Target, a DUF2622 domain-containing protein from Pseudomonas: MANYMVRVEIFKADSEEYADLHKALEALGLKRTVQGDNGVLRMPPGTYYGASSLGTYELREKVKTIAAPFSYPADPSVFVSESSDWSGWLRLA

Starting design, a 71-residue minibinder: NEEEIERAMFEALLLMIALMAAGGGDNEATELLWELFEKYMEKFREIRRERRRERREREREEERGGGEEDQ

The site is a mostly helical face of the target. Its A24, A27, L28, I66, P69 and F70 form a nonpolar patch, with D14, E16, E17 and D20 making an acidic edge and Y72 in a nearby loop. The binder's helix 1 lies along target residues 20 to 28, while helix 2 runs from target K62 toward Y72 and the acidic edge.

All structures and effects on binding here are computed from models of the interface, not measured. Each trial changes the baseline, the best design so far, which is initially the starting design.

## Trial 1: R45→K

Which is predicted to bind more tightly, the R45→K variant or the baseline?

Result: Neither; they look equivalent. On binder helix 2, R45 rests against target A68 and P69 and forms a salt bridge with D75. Lysine keeps the packing but loses the bridge, suggesting that this charge pair contributes little.

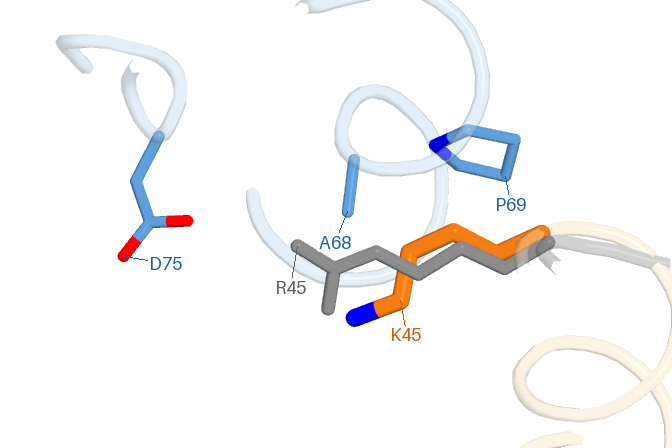
R45→K beside target A68, P69 and D75, with the old side chain gray, the new one orange and target residues blue. Here and below, any dashes link polar atoms that lie close in one sampled model; the description keeps to bonds found in a majority of the models.

## Trial 2: R52→A and R56→Q

How do R52→A and R56→Q together change predicted affinity?

Result: They probably leave it unchanged. In helix 2, alanine gives up R52's salt bridge to target E17 and its hydrogen bonds to the backbone of K12 and F70. Both new residues still touch target Y72. Such polar links may be cheap to lose because water can replace them.

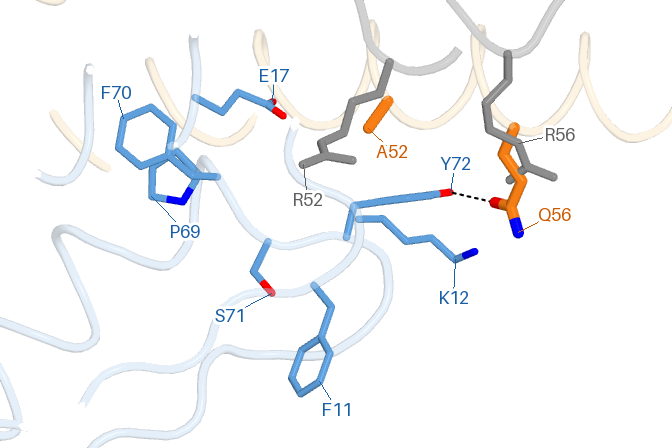
R52→A and R56→Q near target K12, E17, F70 and Y72.

## Trial 3: L15→G and T30→A

Do L15→G and T30→A hurt or help predicted binding?

Result: Neither. Position 15 in helix 1 and position 30 in helix 2 have no lasting contact with the target before or after. Glycine tends to weaken helices, but no net cost appears here.

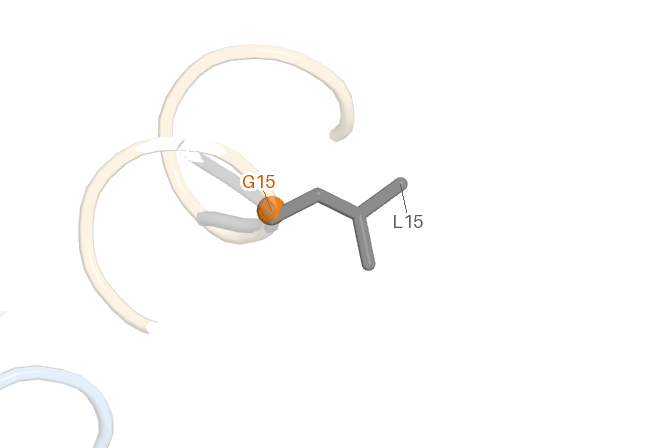
L15→G, with no target residue near enough to draw.

## Trial 4: F10→Y

Is the F10→Y variant or the baseline expected to bind more tightly?

Result: They look alike. F10, in helix 1, lies against target D20, K23, A24 and F70. Tyrosine keeps D20 and F70, loses K23 and A24, and hydrogen-bonds to the D20 backbone. The gain and losses may roughly cancel.

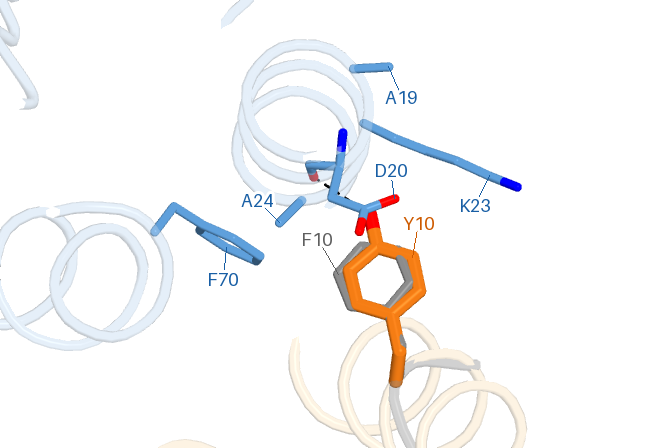
F10→Y among target D20, K23, A24 and F70.

## Trial 5: F10→L and E54→R

What do F10→L and E54→R do to modelled affinity?

Result: They probably lower it. Of the target residues that F10 reaches, leucine retains only D20. Position 54 in helix 2 stays clear of the target with either charge. Losing the broad ring is the likelier cause, though the changes are not tested apart.

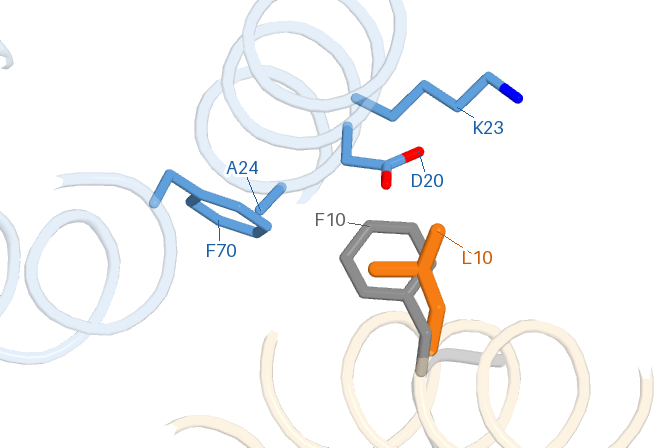
F10→L beside target D20, K23, A24 and F70.

## Trial 6: G24→P

Does G24→P help or hurt binding in the model?

Result: It does neither. G24, in the loop between the binder's helices, only grazes target S53, and proline makes no stable contact. The loop seems able to accept a stiffer residue in this design.

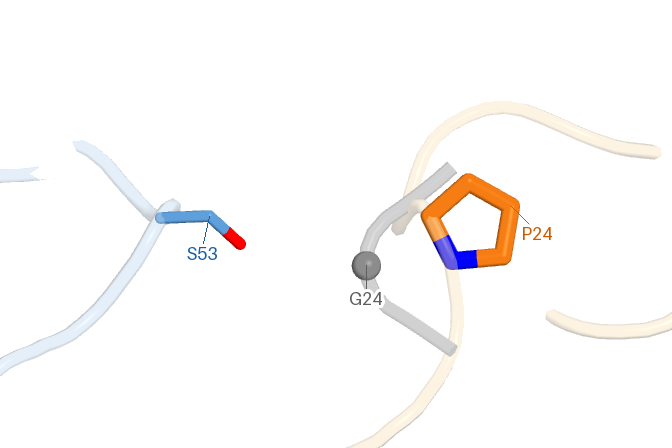
G24→P near target S53.

## Trial 7: E11→S

Which should bind more tightly by prediction, the E11→S variant or the baseline?

Result: They come out about even. Neither glutamate nor serine engages the target from this helix 1 position. Elsewhere, binder R45 loses its bridge to target D75, again without apparent cost.

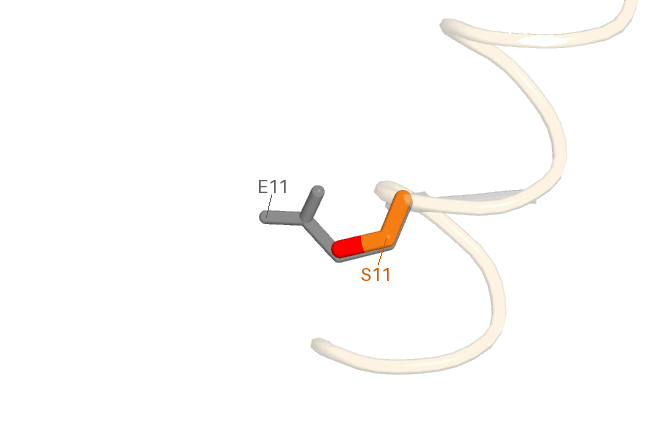
E11→S, with no target residue within drawing range.

## Trial 8: L14→W

How does L14→W alter predicted affinity?

Result: It probably lowers it sharply. L14, in helix 1, fits against target K23 and A24. With tryptophan the model finds no reliable bound arrangement, so there are no new contacts to read. The large, rigid side chain plausibly cannot fit between the helices.

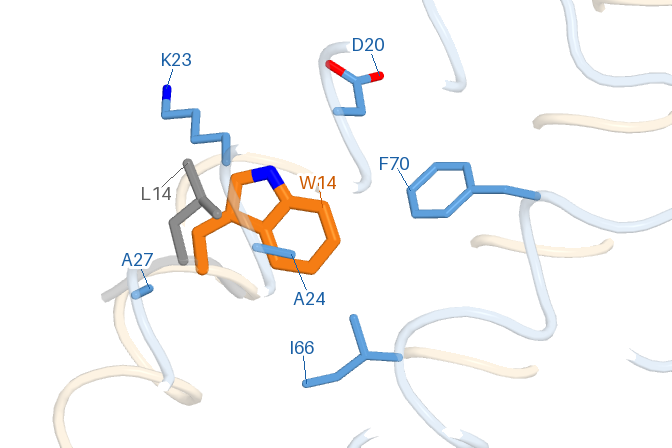
L14→W with target K23, A24, A27, I66 and F70.

## Trial 9: R53→I

Is R53→I predicted to hurt or help binding?

Result: Neither. R53, in helix 2, has no regular partner on the target, and isoleucine just brushes Y72. Binder R48 and R49 pick up packing on target P69 and Y72 respectively, apparently too little to matter.

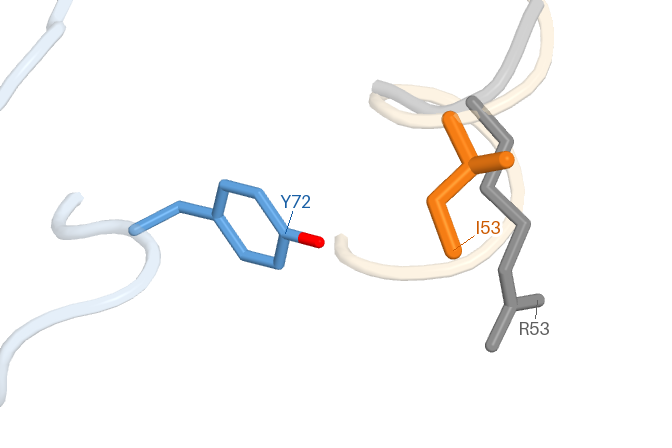
R53→I near target Y72.

## Trial 10: F10→N and L14→Y

Which has the tighter predicted binding, the variant with F10→N and L14→Y or the baseline?

Result: The baseline, by a wide margin. These helix 1 neighbors normally share target K23 and A24, but the variant cannot be placed on the target with confidence. Asparagine removes a nonpolar ring, while tyrosine may crowd position 14 as tryptophan seems to. Either or both could be responsible.

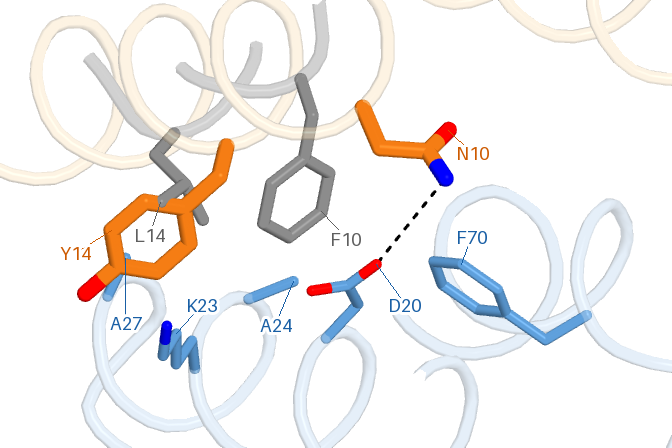
F10→N and L14→Y with target D20, K23, A24, A27 and F70.

## Trial 11: R48→Y

How does R48→Y affect computed affinity?

Result: It probably raises it. R48, in helix 2, packs against target E17 and pairs with its charge. Tyrosine loses the salt bridge but keeps the packing, reaches target F70 and hydrogen-bonds to D20. A ring with a polar tip seems well suited to this boundary between nonpolar and acidic surfaces, even though binder F10 loses touch with target A24 and F70. This variant becomes the baseline.

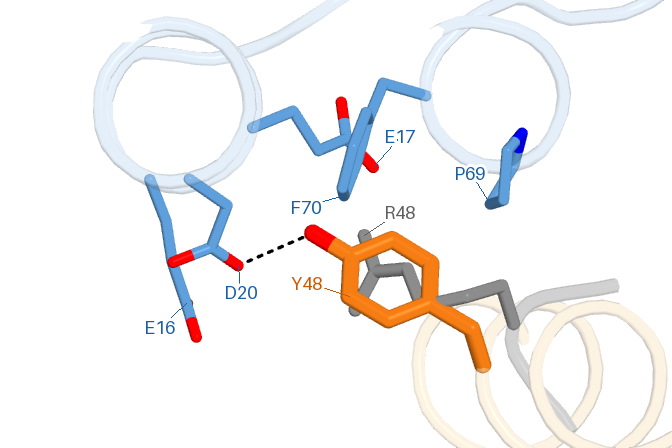
R48→Y among target E17, D20, P69 and F70.

## Trial 12: R52→W and R55→L

Do R52→W and R55→L help or hurt modelled binding?

Result: They hurt badly. In the current baseline, helix 2 forms salt bridges from R52 to target E17 and from R55 to D14 and E16. Tryptophan only skims E17, leucine loses contact, and binder R51's bridge to E16 also disappears. Nonpolar groups seem a poor match for this acidic edge. Since trial 2 tolerates losing R52 in the starting design, tryptophan's bulk or the loss of R55 may matter more, but neither is isolated.

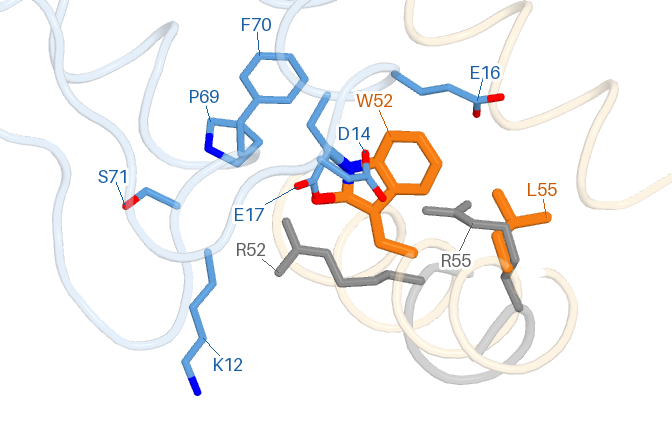
R52→W and R55→L near target D14, E16 and E17.

## Trial 13: F44→L

Does the F44→L variant or the baseline bind more tightly in the prediction?

Result: The baseline, by far. F44, in helix 2, sits against target P69 and F70, which leucine scarcely reaches. Aromatic rings pack well on proline and on one another, so nonpolar character alone appears insufficient here.

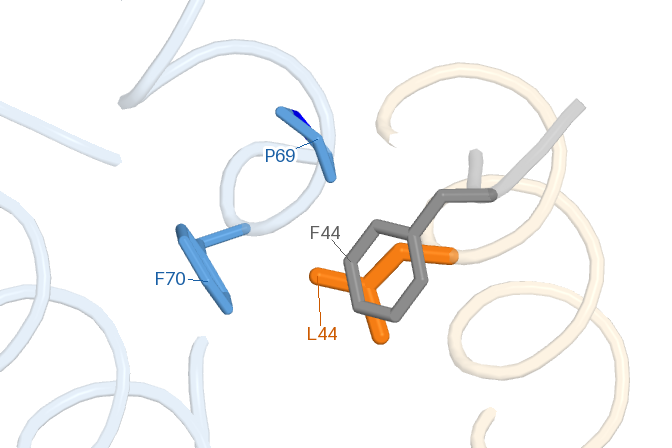
F44→L beside target P69 and F70.

## Trial 14: A18→V

What does A18→V do to predicted affinity?

Result: It probably makes no difference. In helix 1, valine turns alanine's faint touch on target A27 into real packing, while binder M41 loses target I66. The extra bulk seems tolerated but unrewarded.

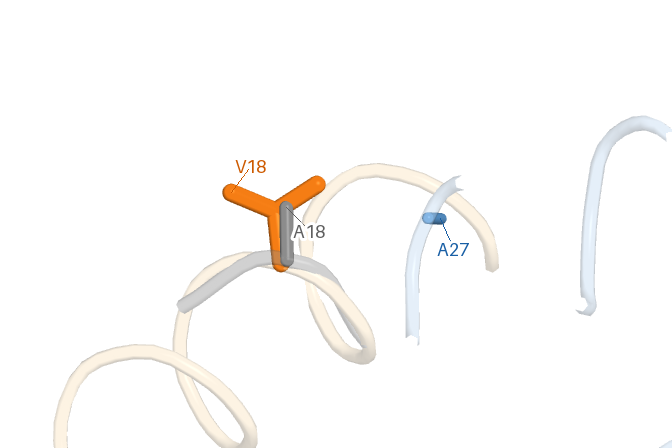
A18→V next to target A27.

## Trial 15: F10→Y and G24→P

Are F10→Y and G24→P together expected to hurt or help binding?

Result: They hurt, although each alone is neutral in the starting design. Y10 again hydrogen-bonds to the backbone of target D20 and loses K23, while loop residue P24 leaves target S53. Binder F44 also loses target F70. Y10 may interfere with Y48, which now engages D20 too, but the effect of pairing the changes cannot be separated from that of the new baseline.

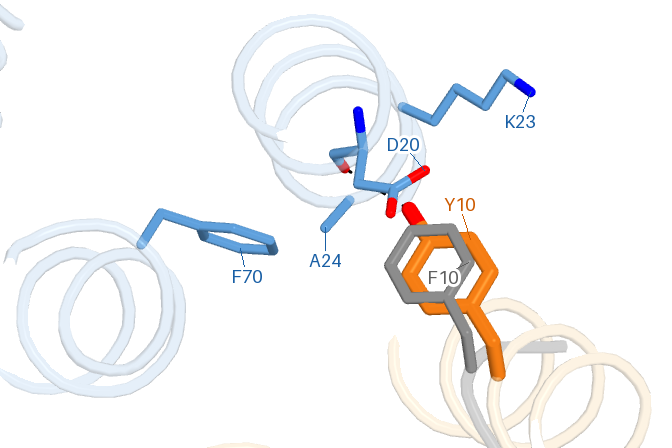
F10→Y beside target D20, K23, A24 and F70.

## Trial 16: F10→H and M41→F

Which is modelled to bind more tightly, the variant with F10→H and M41→F or the baseline?

Result: The baseline, by a large margin. F10 in helix 1 covers target D20 and K23, and M41 in helix 2 lies across T65, I66 and P69. The variant yields no dependable bound structure. Histidine may be too polar, or phenylalanine too rigid to replace flexible methionine; the trial cannot tell which.

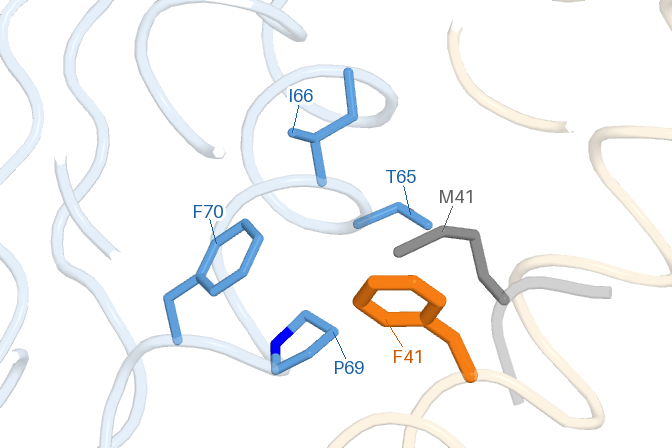
M41→F with target T65, I66, P69 and F70.

## Trial 17: M20→F

How does M20→F shift predicted affinity?

Result: It probably increases it. M20, in helix 1, makes no persistent target contact, whereas phenylalanine settles against target L28, L54 and K62. The ring likely buries unused nonpolar surface, including the hydrocarbon part of the lysine. Binder W34 gains target I66, while F37 and M41 give up some packing around T65 and I66. The baseline now carries F20 as well as Y48.

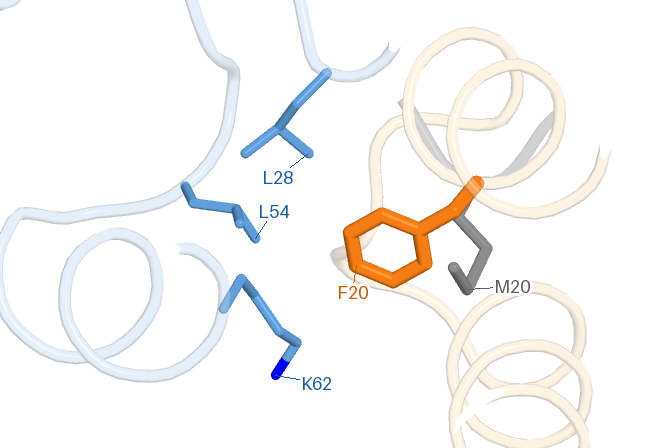
M20→F among target L28, L54 and K62.

## Trial 18: R56→K

Does R56→K hurt or help computed binding?

Result: Neither. In this baseline, R56 in helix 2 forms a salt bridge with target E17 and a hydrogen bond to the K12 backbone. Lysine drops both and lightly touches D14. As in trial 2, arginine seems dispensable here.

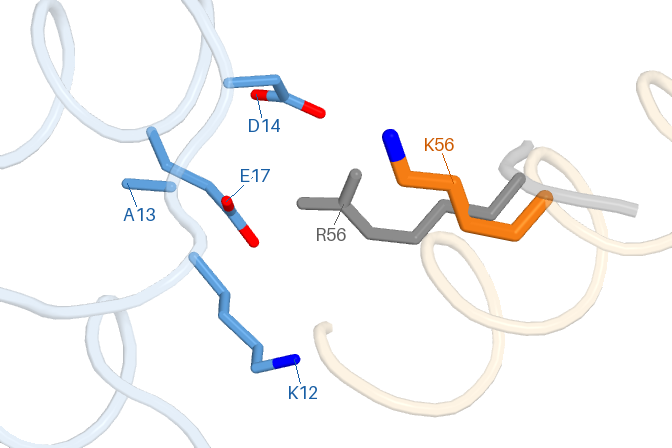
R56→K near target K12, D14 and E17.

## Trial 19: E2→I and R49→L

Which is predicted to hold the target more tightly, the variant with E2→I and R49→L or the baseline?

Result: The variant. Position 2, in helix 1, stays off the target, while position 49, in helix 2, packs on target Y72 both before and after. Leucine may suit that ring better, and removing E2 makes the binder less negative toward an acidic site, but neither change can be credited alone. Elsewhere, binder M41 regains target I66, Y48 packs on D20, and R52 trades its links to K12 and E17 for a hydrogen bond to the Y72 backbone. Both changes are kept.

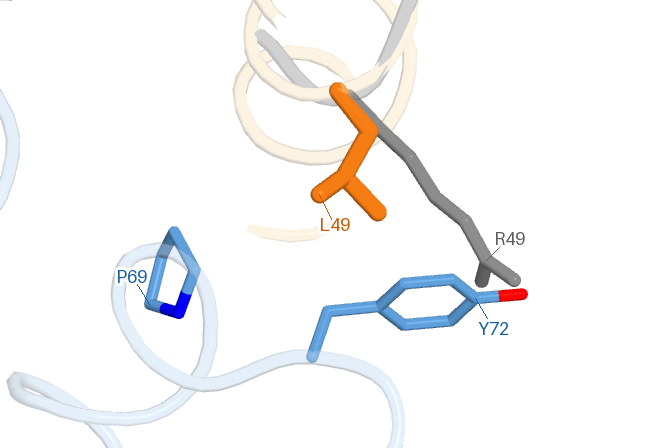
R49→L near target P69 and Y72.

## The final design

The best design overall carries E2→I, M20→F, R48→Y and R49→L. It is predicted to bind far better than the starting design, with a confidently modelled interface.

Final sequence: NIEEIERAMFEALLLMIALFAAGGGDNEATELLWELFEKYMEKFREIYLERRRERREREREEERGGGEEDQ

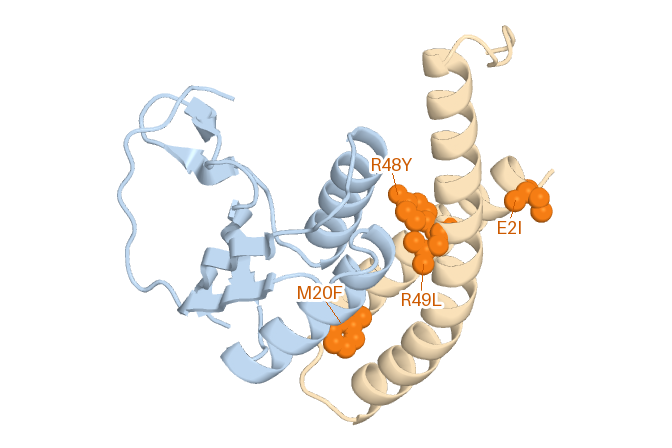
The final complex, with the target pale blue, the binder pale orange and side chains that differ from the start as orange spheres.

## What this target wants

The predictions favor a nonpolar core with aromatic rings in specific places. On the binder, these are F44 against target P69 and F70, F20 against L28, L54 and K62, and Y48, whose hydroxyl reaches D20. Phenylalanine is the safest choice at binder position 10, although the evidence against alternatives comes from paired changes. Binder L14 and M41 supply less bulky packing, and the untested I17, A21, W34 and F37 complete the core.

At the rim, the favored design sets L49 against target Y72 and keeps arginines, including R51 and R55, facing the acidic D14, E16 and E17. Some individual salt bridges, such as those from binder positions 45 and 56, appear expendable.

The predictions argue against a large ring at binder position 14, leucine at 44, and making 52 and 55 nonpolar together. They also caution against assuming that separately harmless changes will stay harmless when combined in a new baseline.